The target is the retrovirus-related Pol polyprotein from transposon TNT 1-94 of Helianthus annuus, possibly a single domain of it.

Target sequence: MNMENETGTLQKPPKLMGIEEYYGWKDRFENWVRANHLRSWECIEKKYVRPRTDLGVTKAISKLNDKERDMYKAEKMMISLLQQAVKEDIFILLQDDNTARSIWDALKVKFEGSEKMIKSKKTLLKKEFDLFSSLAGETSKKLIERYCHLIRSMSLLGIEKTQDEWVDKLADALP

Starting binder sequence: SEEYIELAEEILEVFGKEAEEDLEEAEDSDDDDDDESERLARAAIQLINIAVQLVFRLIRRFAERNR

Backbone model:
């Protein structure tokens, strides 16, 4: 239903909908920006630096030549596209020195390690589920508590199983 | 026979308490767009659905053993 958010439109870039979708989103976002705003993507490849006067002072925007102005506009567009692609509460946390490159780098730091960790955690939880059984001397209440916490953790990470699979596992472990 | 009743009560108590805590945590979120709040609510619904099905399974086991 919300395919516009995943793939973008001619005017709006693909949106990052969740941490699990980061790598798929990253590829789609890059391709979309390169296809529609190529000069702005150059600001990701090479960090934008405001032009300076011979005295080392940042040039006023009114003093930029045509090439400098084009890059300035491209930089501001790239920041705007990043802001549109992520939720506001996440975007605020990514701002460091207000360049498109720094925002992109912060996004990668935040999500690239997290996705690998999430994949590893899903694998471990699936293994724990497969091996789930009662422990020696364990009360039924403790068994039920352990299982409840396990399936909650799996549900929070979006691991899908049928209701029969969820129910059968505990039913088989109960005496 | 009372073993199945006690087990059913434990299932409902444990799953119900955890689901209630997740719903309370989801309501304490500051923003309706919070993905964590939505995941908590889904987890709570899943816990309730499983608990209900487990209780039905225990009732059926008891009925089968007494026939």

All structures and effects described here are predicted rather than measured, and real binding may differ.

## Variant 1: E10Q

Here's the takeaway for E10Q: predicted binding improves. Glu10, in the binder's first helix, lies against the target's Lys141 and hydrogen bonds to its Ser140. Glutamine, similar in size but uncharged, keeps the lysine contact and gives up the hydrogen bond. These contacts do not explain the gain. The edit is kept, and this variant becomes the incumbent, the best design so far.

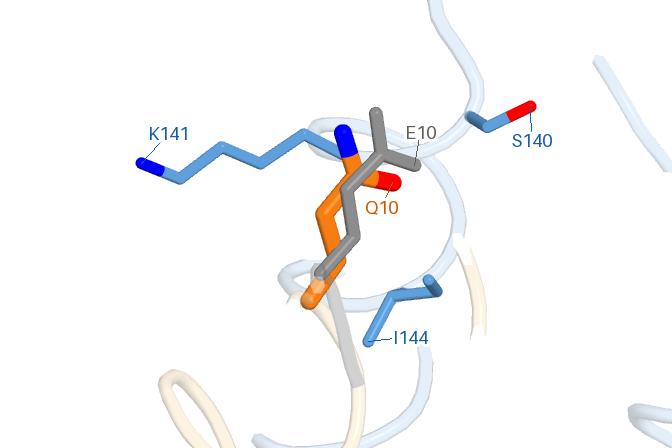
E10Q beside the target's Ser140, Lys141 and Ile144, with the old side chain gray, the new one orange and target residues blue. In every panel, a dashed line is a polar contact in that particular model; the description keeps to bonds found in a majority of the models.

## Variant 2: I50F

I50F appears to impair binding severely in the prediction. Ile50, in the binder's second helix, rests against the target's Ile151 and Trp166. Phenylalanine also reaches Tyr147 and Val167, and some contacts form elsewhere, but the neighboring binder residues Gln46, Leu47 and Gln53 each lose one. The ring probably disturbs the fit of the helix. Ile50 stays.

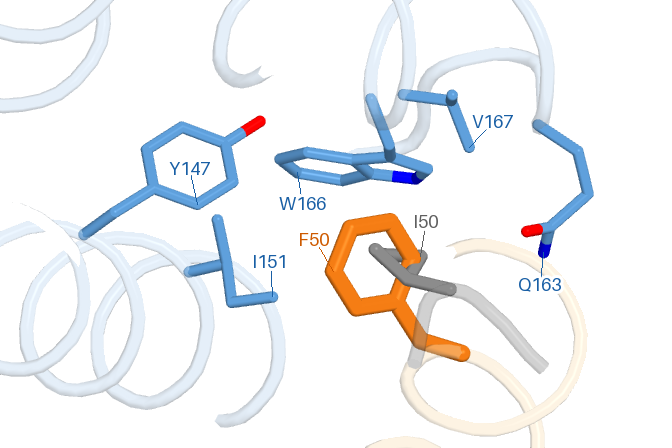
I50F with the target's Tyr147, Ile151, Trp166 and Val167.

## Variant 3: F15W

As modelled, F15W appears to compromise binding heavily. Phe15, in the first helix, sits among the target's Ile144, Cys148 and Ile151. Tryptophan adds contacts with Tyr147 and Leu170 and a hydrogen bond to the Ile144 backbone. However, the binder's Glu13 loses its salt bridge to the target's Lys141, and Glu18 loses close packing with the target's Arg152. The larger ring may displace the helix, so that a richer local interaction costs more than it earns. Phe15 is retained.

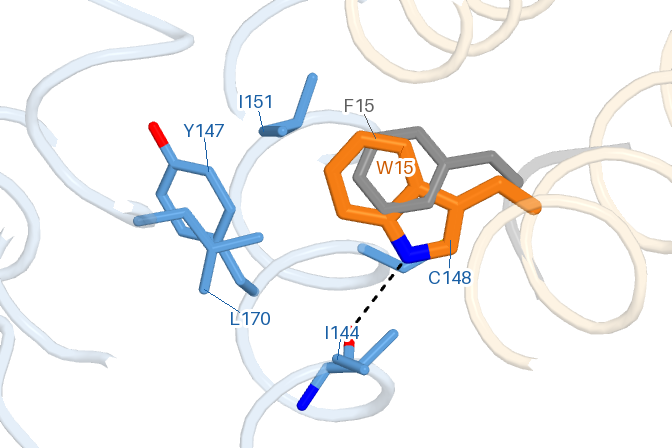
F15W among the target's Ile144, Tyr147, Cys148, Ile151 and Leu170.

## Variant 4: E18D

With E18D, the binder is expected to bind less strongly. Glu18, in the first helix, touches the target's Cys148 and forms a salt bridge with its Arg152. Aspartate keeps only the cysteine contact. It has the same charge but is one carbon shorter, which suggests that reach matters here. The incumbent stands.

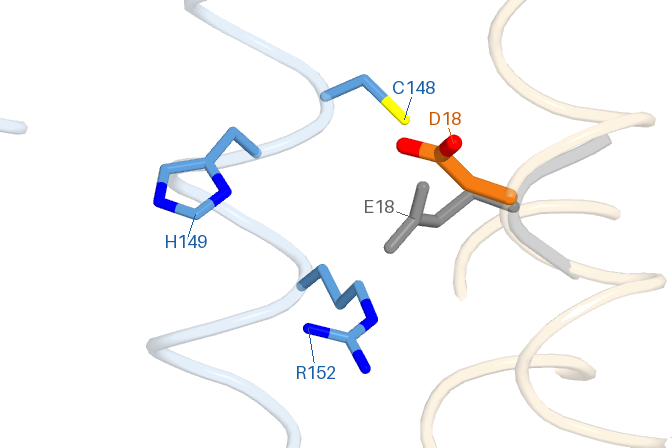
E18D near the target's Cys148, His149 and Arg152.

## Variant 5: A43P and Q46H

Predicted affinity for A43P with Q46H: badly compromised. Both edits lie in the second helix. Proline keeps alanine's contact with the target's Leu156, while histidine trades glutamine's contact with Trp166 for Ser155. Farther along, the binder's Gln53 and Leu54 each lose a contact. Proline cannot donate a backbone hydrogen bond and may distort the helix, though neither edit is tested alone. Both are dropped.

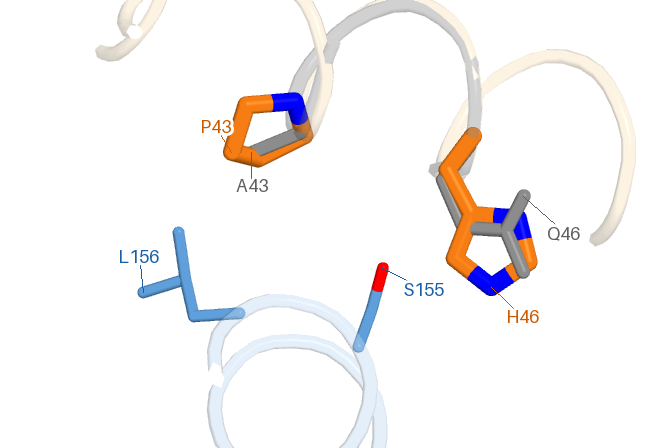
A43P and Q46H by the target's Ser155 and Leu156, with the old binder laid onto the new pose.

## Variant 6: D33N

For D33N, the takeaway is that predicted binding holds steady. Asp33, in the loop between the binder's helices, only grazes the target's Lys87, and asparagine does the same. So marginal a contact seems to depend little on charge. The incumbent keeps Asp33.

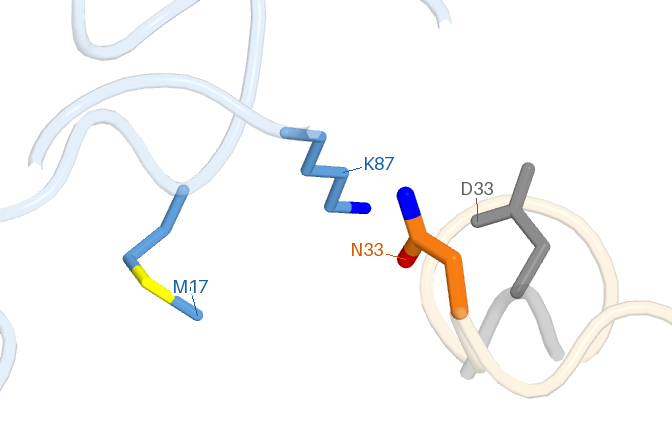
D33N near the target's Met17 and Lys87.

## Variant 7: D22Q

D22Q appears to weaken modelled binding. Asp22, in the first helix, forms a salt bridge with the target's Arg152. Glutamine still touches the arginine but has no charge to pair with it. The binder's Ala43 and Leu47 also lose contact with the target's Leu156 and Cys148, respectively. The ion pair may help seat both helices, and Asp22 stays.

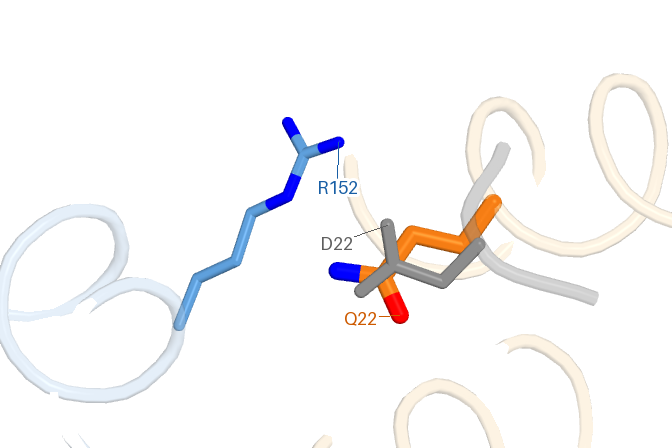
D22Q beside the target's Arg152.

## Variant 8: L54W

In the prediction, L54W sharply reduces binding. Leu54, in the second helix, fits against the target's nonpolar Val167, Leu170 and Ala171. Tryptophan keeps these and extends to Leu174, while the binder's Gln53 parts from Val167. The contacts hardly account for so large a drop, but excess bulk is a plausible cause. The edit is discarded.

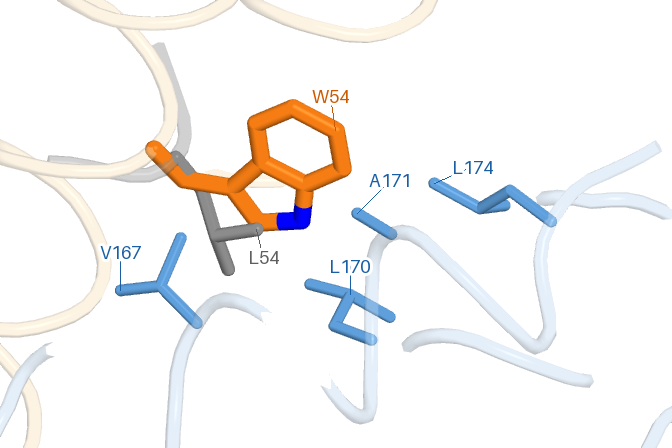
L54W against the target's Val167, Leu170, Ala171 and Leu174.

## Variant 9: F15V and R57W

Given F15V and R57W, the binder is expected to bind far less strongly. Valine at position 15 reaches only the target's Cys148, leaving Ile144 and Ile151. In the second helix, tryptophan replaces Arg57's contact with the target's Val167 and salt bridge to Asp168 with a touch on Ala171. The binder's Glu18 also ends up near the target's like-charged Glu145. An underfilled hydrophobic site is a likely contributor, but the edits' effects cannot be separated. Neither is kept.

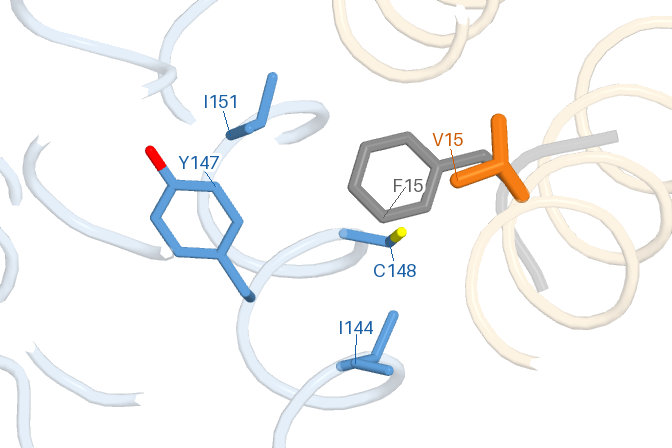
F15V with the target's Ile144, Tyr147, Cys148 and Ile151.

## Variant 10: I11Y and N49S

Computed affinity for I11Y with N49S: greatly reduced. In the incumbent, Ile11 of the first helix meets the target's Ile144, and Asn49 of the second just brushes its Gln163. The variant's placement on the target is too uncertain to describe new contacts. Tyrosine may be too bulky for position 11, though the serine could also contribute. The incumbent stands.

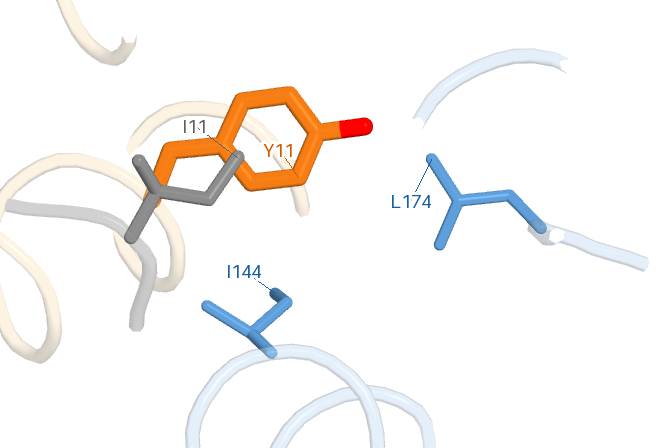
I11Y near the target's Ile144 and Leu174.

## Variant 11: Q10D

The takeaway for Q10D is little change in predicted binding. Aspartate touches the target's Lys141 as glutamine does, while the binder's Leu54 slips from the target's Ala171. Since an acid does about as well as glutamine, removal of charge alone is unlikely to explain the earlier gain from E10Q. Gln10 remains.

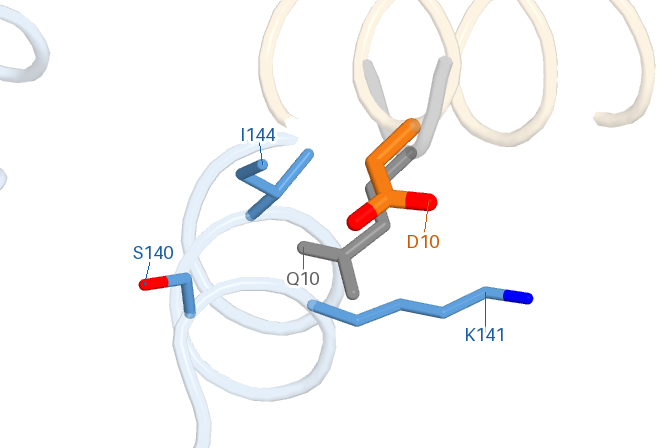
Q10D beside the target's Ser140, Lys141 and Ile144.

## Variant 12: R39K and R57N

R39K with R57N appears to have little effect on modelled binding. Arg39, in the second helix, forms a salt bridge with the target's Glu20 and lies against its Leu156, whereas lysine only skims both. Asparagine at position 57 keeps the target's Val167 but loses the bridge to Asp168. Both bridges seem dispensable, which points to the valine or the added tryptophan bulk in variant 9 rather than its lost charge. Neither edit is adopted.

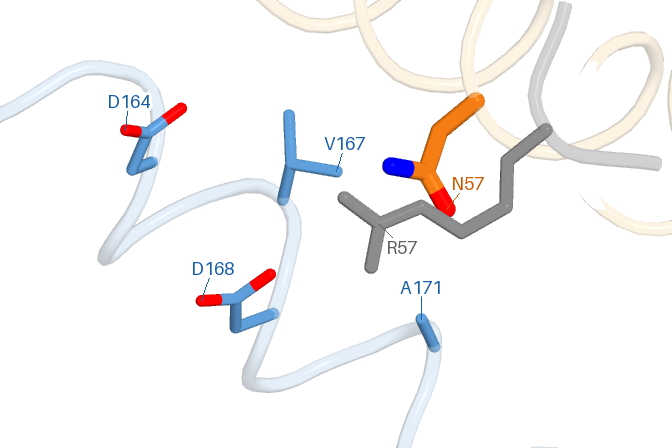
R57N near the target's Asp164, Val167, Asp168 and Ala171.

## Variant 13: L7N and A43I

As modelled, L7N with A43I appears to boost binding. Leu7, early in the first helix, makes only glancing contacts, whereas asparagine hydrogen bonds to the target's Ser140. Isoleucine at position 43 covers the target's Ser155 as well as Leu156. The binder's Ile11 and Leu58 also gain the target's Leu170 and Leu174, respectively.

Gln46 of the binder leaves the target's Trp166, and Glu18 loses its bridge to the target's Arg152, so that bridge is evidently not essential in this setting. The new hydrogen bond, the fuller packing or both may drive the gain. Both edits enter the incumbent.

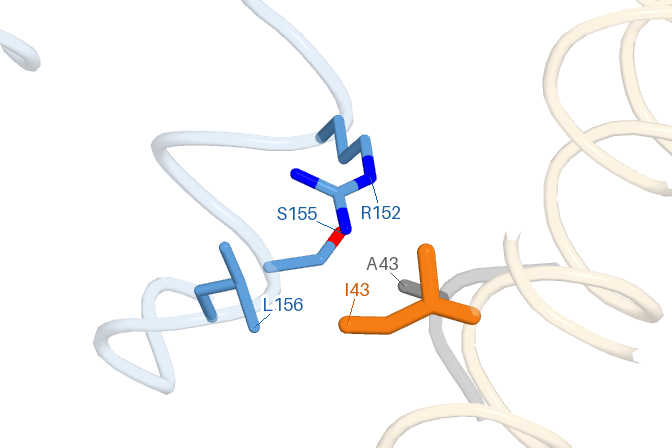
A43I by the target's Arg152, Ser155 and Leu156.

## Variant 14: I11V

With I11V, the binder is expected to bind about as strongly. The smaller valine keeps the target's Ile144 and loses Leu170, which the binder's Phe15 now touches. This may compensate for the missing methyl group. The incumbent keeps Ile11.

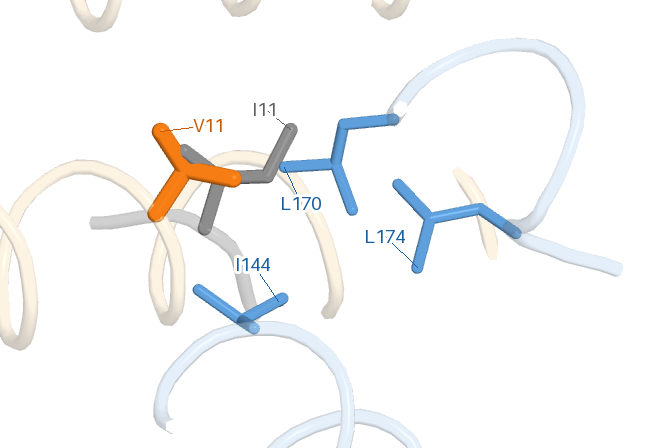
I11V with the target's Ile144, Leu170 and Leu174.

## Variant 15: K17R and N49D

Predicted affinity for K17R with N49D: essentially unaltered. Lys17, in the first helix, has no consistent target partner, while arginine forms a salt bridge with the target's Glu145. Aspartate at position 49 keeps asparagine's backbone hydrogen bond with the target's Gln163 and adds another hydrogen bond to it. Such polar contacts may gain little because they compete with water. Neither edit is carried forward.

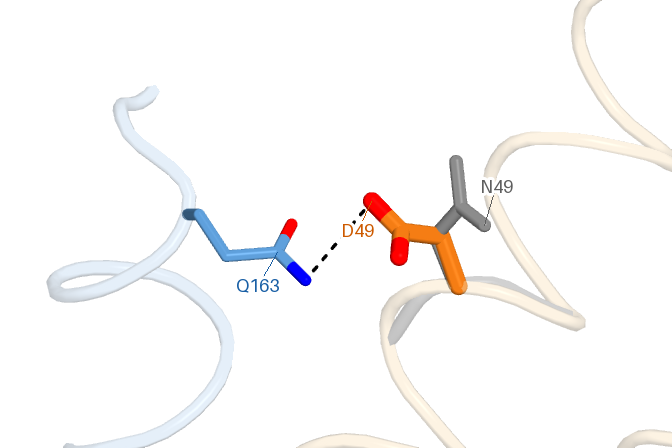
N49D beside the target's Gln163.

## What this target wants

The best design overall is variant 13, which carries L7N, E10Q and A43I. It is predicted to bind better than the start, with a confidently modelled interface.

Final binder sequence: SEEYIENAEQILEVFGKEAEEDLEEAEDSDDDDDDESERLARIAIQLINIAVQLVFRLIRRFAERNR

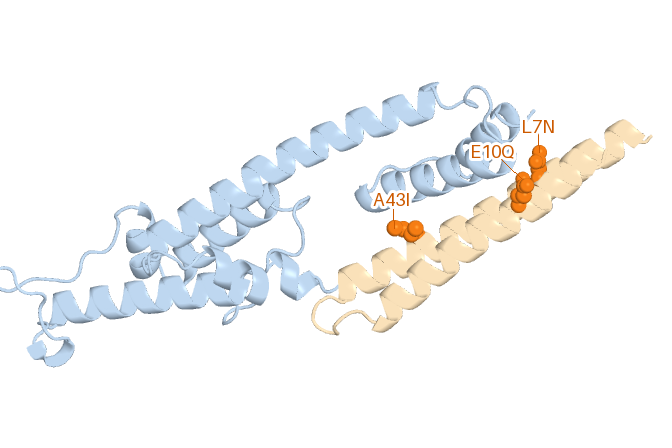
The final complex, with the target pale blue, the binder pale orange and side chains that differ from the start as orange spheres.

The predictions favor a closely fitted hydrophobic core. The binder's Ile11, Val14, Phe15, Leu47, Ile50 and Leu54 cover the target's Ile144, Cys148, Ile151, Trp166, Val167, Leu170 and Ala171. Position 15 does best with phenylalanine among the residues tried, positions 50 and 54 prefer their aliphatic side chains, and position 11 accepts isoleucine or valine.

Around this core, the predictions favor an acid at binder position 22 facing the target's Arg152, glutamate over aspartate at 18, and glutamine or aspartate at 10. Asn7 and Ile43 are favored as a pair, meeting the target's Ser140 and its Ser155 and Leu156, respectively. Binder positions 17, 33, 39, 49 and 57 tolerate some polar substitutions without a predicted gain.

The clearest thing to avoid is a larger aromatic ring at position 15, 50 or 54, even when it adds contacts. Valine at 15, tyrosine at 11 and proline at 43 are also suspect, although each is seen only alongside another edit.